Scientist: The target is Cupin: MRRASLDFEGFFDVRQTTDDAQAAQMTLSPGQSTGGPDNLHADSDQWLYVTSGSGRATVDGEDVRFAAGDLLVIEAGETHEIENDGDEPLETLNLYVPPIY

The starting nanobody, numbered sequentially along its chain, is: QVQLVESGGALVQPGGSLRLSCAASGFTFRIISVRWYRQAPGKEREWVAGIVWSEDYTSYEDSVEGRFTISRDDARNTVYLQMNSLKPEDTAVYYCAARAVDASLVLKQYWGQGTQVTVSS

Colleague: All structures and outcomes here are computed predictions, not measurements.

Scientist: Can you tell me whether the binder edits V52N, S54F, Y57N and L105H together improve affinity?

Colleague: No, predicted affinity drops sharply. In the starting design, our template, CDR2 residues V52 and S54 contact target V14, while Y57 lies against target R2, T17 and T18. L105 in CDR3 meets target F11 and Q32. The candidate has no reliable pose, and no single edit can be blamed.

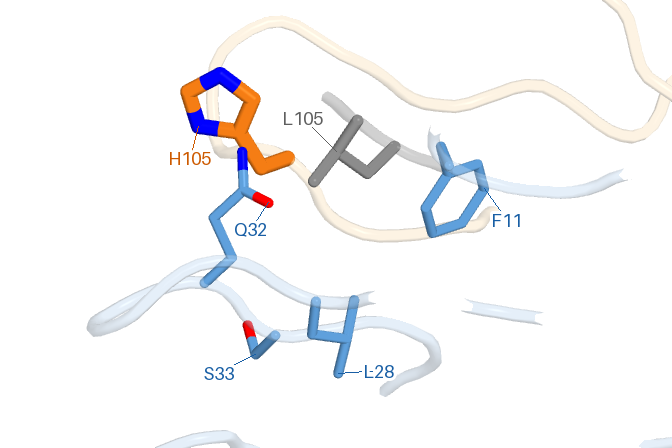
L105H beside target F11, L28, Q32 and S33, with the old side chain gray, the new one orange and target residues blue. These views use one predicted model apiece and draw its polar contacts as dashes; the text follows the consensus of the predictions, so the two can differ.

Scientist: What happens to affinity with I32Q, V52I, E55N and L105D?

Colleague: Predicted affinity falls steeply. The template's I32 and L105 touch target aromatic rings, and its E55 forms a salt bridge with target R2. Losing nonpolar surface and that charge may hurt, but the edits come together and the new placement is uncertain.

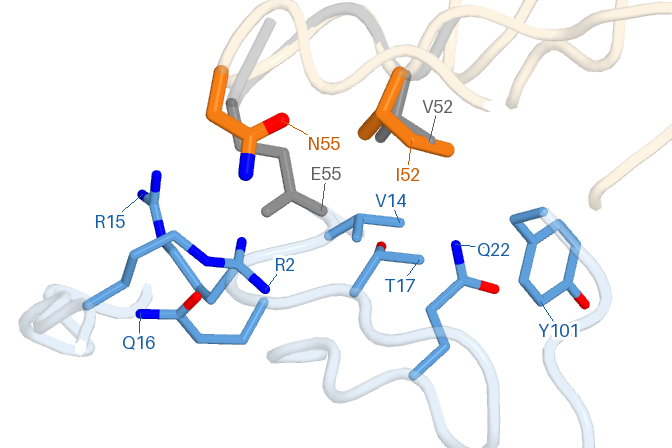
E55N and V52I, overlaid on the template's pose, near target R2 and V14 through T17.

Scientist: Does I32F make the binder stickier?

Colleague: No, it is predicted to be less sticky. I32 in CDR1 nestles against target F12 and Y101. A ring may be too bulky there, though there is no dependable pose to confirm it.

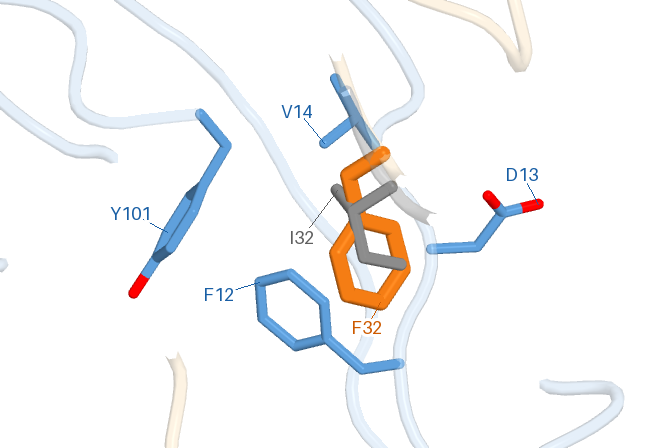
I32F with target F12, D13, V14 and Y101.

Scientist: True or false: R99Y changes binding very little.

Colleague: False; predicted binding improves. R99 in CDR3 rests against target I100 and Y101, and tyrosine keeps only the latter contact. Elsewhere, binder V52 reaches target T17, while binder L105 loses target Q32 and a backbone hydrogen bond to target T34. An aromatic partner may suit target Y101 better than a flexible, charged one. This candidate becomes the template.

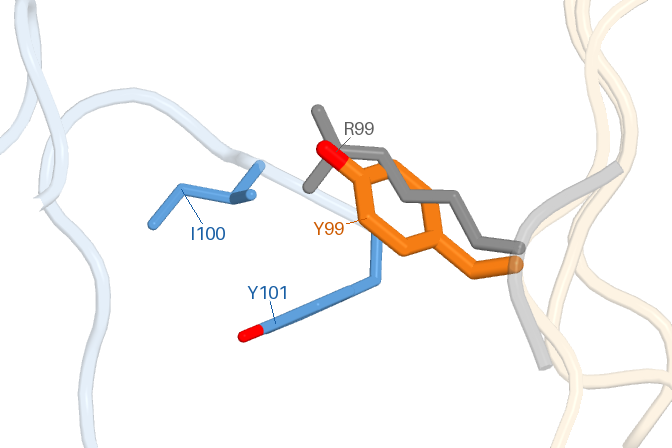
R99Y with target I100 and Y101.

Scientist: Suppose L105I were present. Would this be a poorer binder?

Colleague: No, it is modelled as about equally good. Isoleucine keeps leucine's contact with target F11 and adds target Q32. Either branched side chain seems adequate, and the template keeps L105.

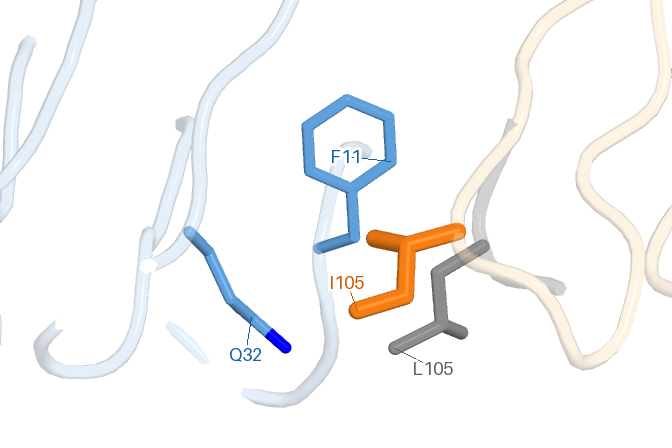
L105I with target F11 and Q32.

Scientist: Could you tell me whether V101I improves affinity?

Colleague: Yes, computed affinity improves. Valine at this CDR3 position touches target F11, while isoleucine, one carbon larger, also reaches target F12. It plausibly fills a small nonpolar gap. V101I joins the template.

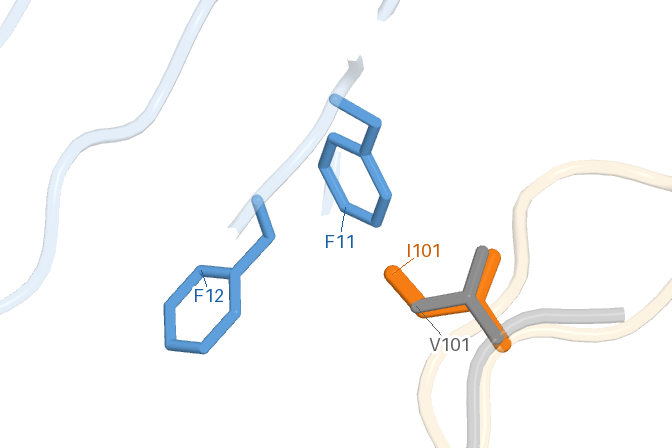
V101I with target F11 and F12.

Scientist: What happens when L107F is introduced?

Colleague: Predicted affinity falls. L107 in CDR3 sits against target F12 and Y101. Phenylalanine adds target F11, and binder L105 regains its earlier contacts. However, binder S33 loses target Y101, and binder S54 loses a hydrogen bond to target D13. The larger ring may shift the binder at the expense of other loops.

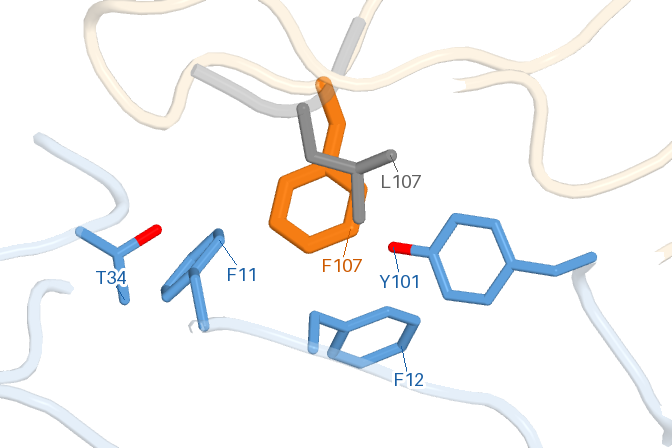
L107F with target F11, F12, T34 and Y101.

Scientist: Does E55L make it stickier?

Colleague: No, about equally sticky in the prediction. Leucine gives up the salt bridge to target R2 and hydrogen bonds to target T17, and instead lies along the target strand from V14 to T17. Nonpolar packing apparently offsets the lost polar bonds. The template is unchanged.

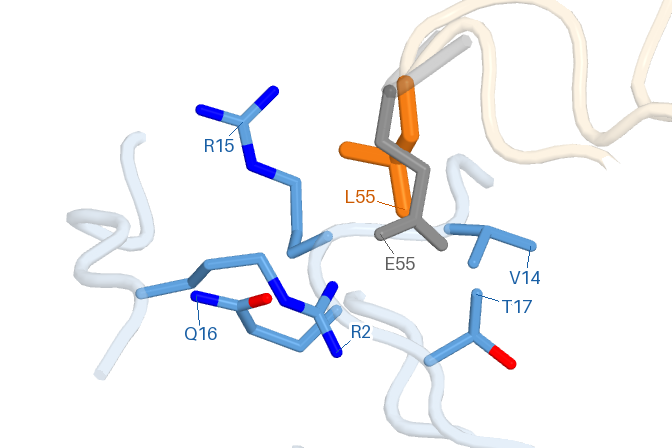
E55L with target R2 and V14 through T17.

Scientist: True or false: R30Q makes little difference to binding.

Colleague: True, as modelled. Glutamine at this CDR1 position keeps the hydrogen bond to the backbone of target F12 but loses the salt bridge to target D13. Binder S33 also parts from target Y101. That salt bridge seems dispensable, although the template retains R30.

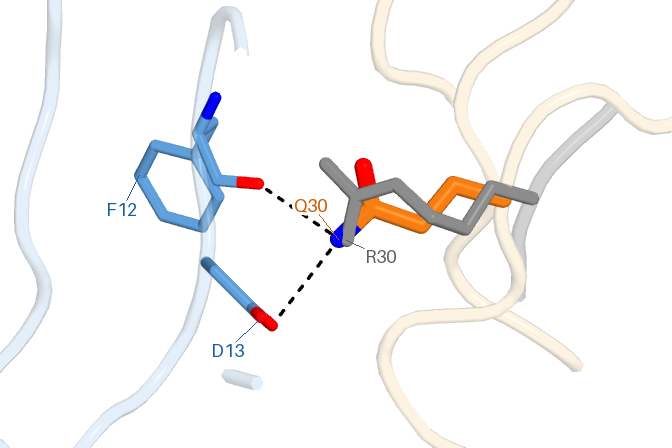
R30Q with target F12 and D13.

Scientist: Suppose S54D, E55L, S104R and L105I were all present. Would the binder be poorer?

Colleague: No, it is predicted to be better, and all four enter the template. Binder L55 lies along target V14, R15 and Q16, and I105 settles against target F11, which leucine only grazes. Binder position 104 has no lasting contact before or after. Yet D54 trades serine's hydrogen bonds to target D13 and V14 for a like charge near D13, and binder I101 loses target F12. E55L and L105I each change little alone, and the contacts don't explain the gain.

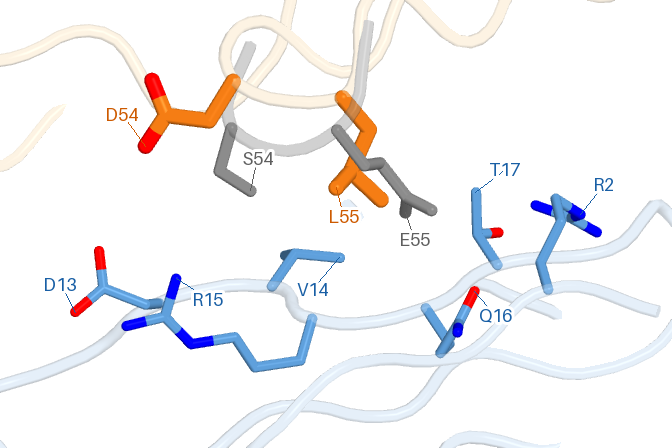
E55L and S54D with target R2 and D13 through T17.

Scientist: Can you say whether I101F improves affinity?

Colleague: No, predicted affinity drops greatly. Isoleucine touches target F11, and phenylalanine touches both F11 and F12, so lost contact is no explanation. Perhaps the site has room for a little more than valine, but cannot take a rigid ring comfortably.

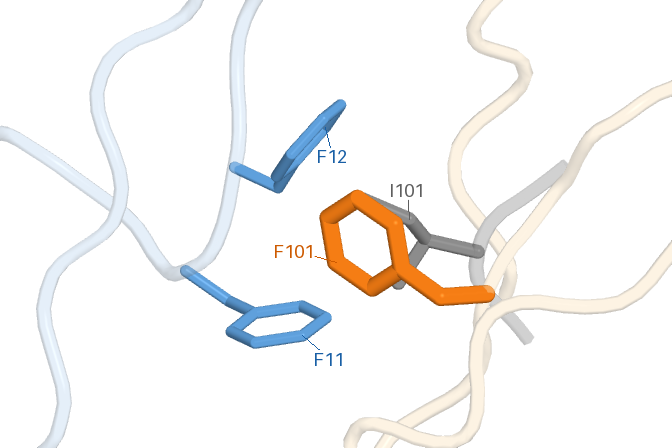
I101F with target F11 and F12.

Scientist: What does Y99I do to affinity?

Colleague: Computed affinity falls. In the current template, Y99 meets target I100 and Y101. Isoleucine keeps only Y101, although binder L107 picks up target F11. With tyrosine ahead of both arginine and isoleucine, its broad, flat ring probably matters more than simply being nonpolar.

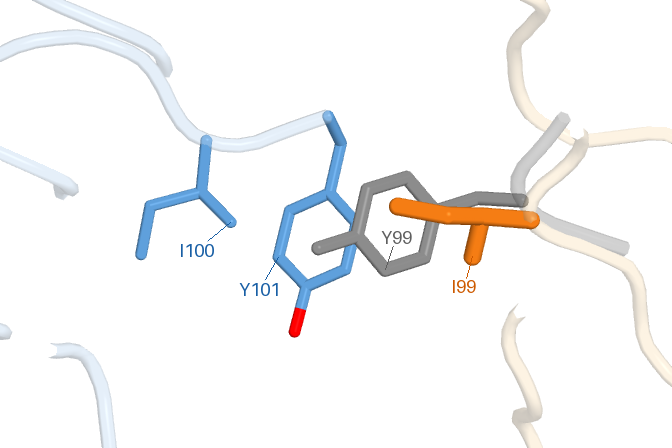
Y99I with target I100 and Y101.

Scientist: Is the binder stickier with Y57K?

Colleague: No, less sticky, by prediction. Y57 covers target R2, T17 and T18 and hydrogen bonds to both the backbone and side chain of target D19. Lysine loses all that and puts a positive charge near target R2, which likely repels it.

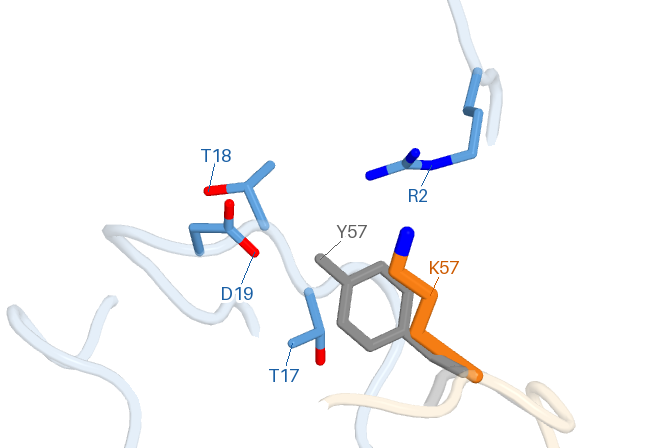
Y57K with target R2, T17, T18 and D19.

Scientist: True or false: L55Y leaves binding much as it is.

Colleague: False; modelled binding deteriorates. Tyrosine still touches target V14 and R15 and adds hydrogen bonds to R15, but loses target Q16. Both leucine and glutamate reach that residue, so they may fit along the strand better. Extra hydrogen bonds need not help, since they replace bonds to water.

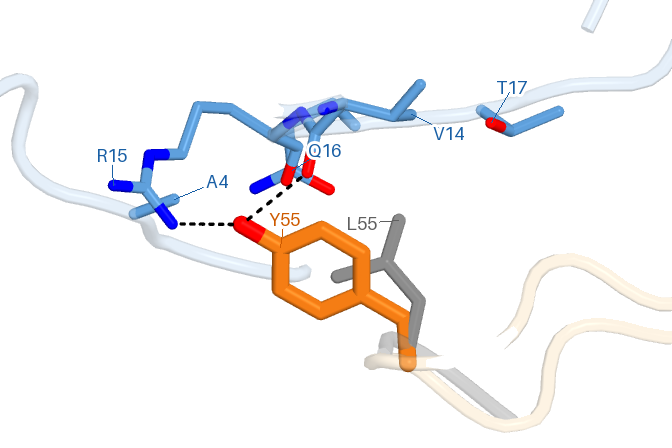
L55Y with target A4 and V14 through T17.

Scientist: Suppose the candidate carried S33A, L55N, Y99L and I105D. Would it bind more poorly?

Colleague: Yes, far more poorly in the prediction. The template's S33 and Y99 touch target Y101, its L55 follows the target strand, and its I105 meets target F11. Polar replacements and a lost ring could weaken all those areas, but no trustworthy pose emerges and the effects can't be separated.

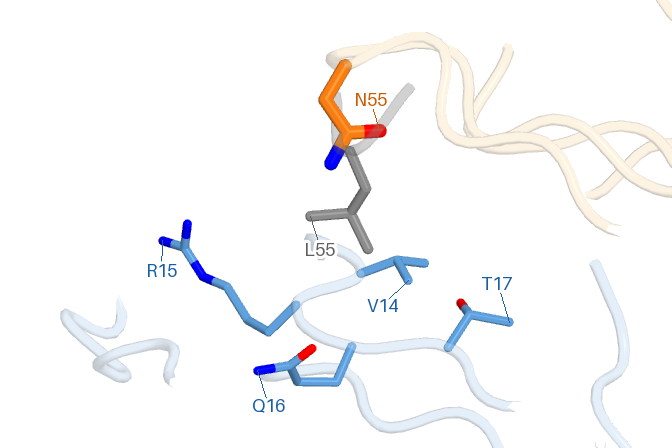
L55N with target V14, R15, Q16 and T17.

Scientist: Would you tell me whether Y57R improves affinity?

Colleague: No, expected affinity drops sharply. Arginine removes the ring that lies on target R2, T17 and T18. Repulsion from R2 would fit the lysine result, but this candidate can't be placed with confidence.

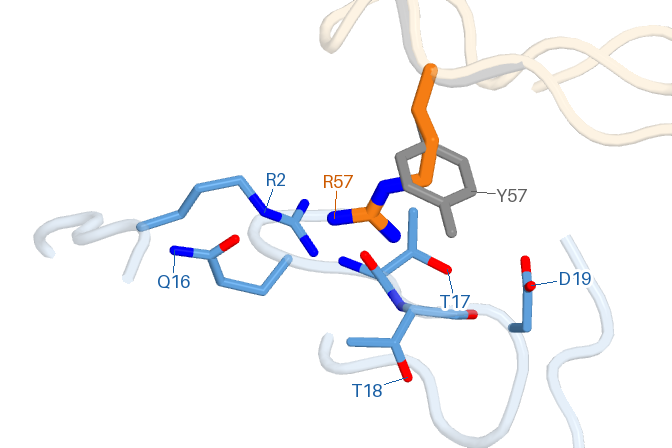
Y57R, overlaid on the template's pose, near target R2 and Q16 through D19.

Scientist: What happens to affinity with Y57G?

Colleague: Predicted affinity falls. Glycine keeps neither tyrosine's packing nor its hydrogen bonds to target D19. Since it adds no charge, this suggests that tyrosine's own contacts matter, apart from any repulsion.

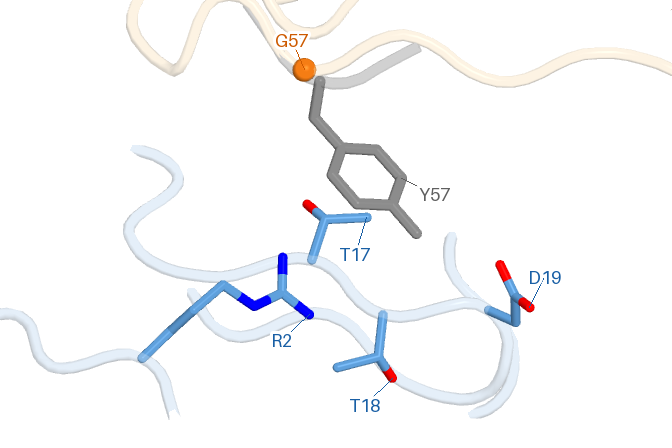
Y57G with target R2, T17, T18 and D19.

Scientist: Which design is best overall?

Colleague: The template carrying S54D, E55L, R99Y, V101I, S104R and L105I. It is predicted to bind far better than the start, with a confidently modelled interface: QVQLVESGGALVQPGGSLRLSCAASGFTFRIISVRWYRQAPGKEREWVAGIVWDLDYTSYEDSVEGRFTISRDDARNTVYLQMNSLKPEDTAVYYCAAYAIDARIVLKQYWGQGTQVTVSS

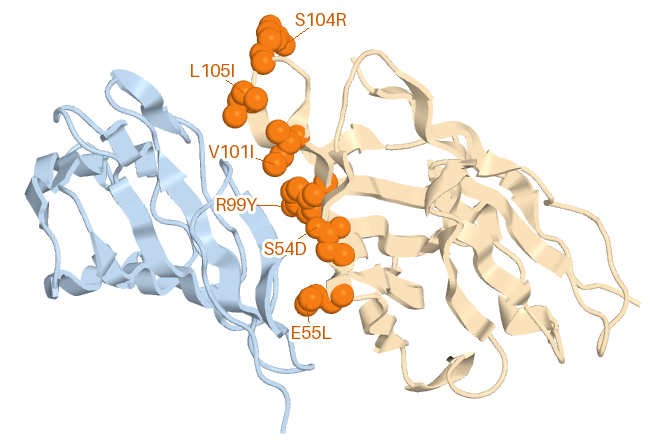
The final complex, with the target pale blue, the binder pale orange and side chains that differ from the start as orange spheres.

Scientist: So what does this target want from a binder?

Colleague: The predictions favor well-sized, largely nonpolar side chains against target F11, F12, I100 and Y101. On the binder, tyrosine at 99 and isoleucine at 101 have the clearest support, as each helps alone. Isoleucine suits 32, leucine suits 107, and either serves at 105. Binder R35 hydrogen bonds to the backbone of target I100, though no candidate tests it.

Along target V14 to D19, the predictions favor binder Y57 for packing and hydrogen bonding, and leucine or glutamate over tyrosine at 55. The salt bridges from binder 30 and 55 appear replaceable, while D54 and R104 are supported only as part of a group.

They disfavor phenylalanine at binder 32, 101 and 107, and a positive charge or glycine at 57. Combinations that turn several packing residues polar also fare badly in the predictions.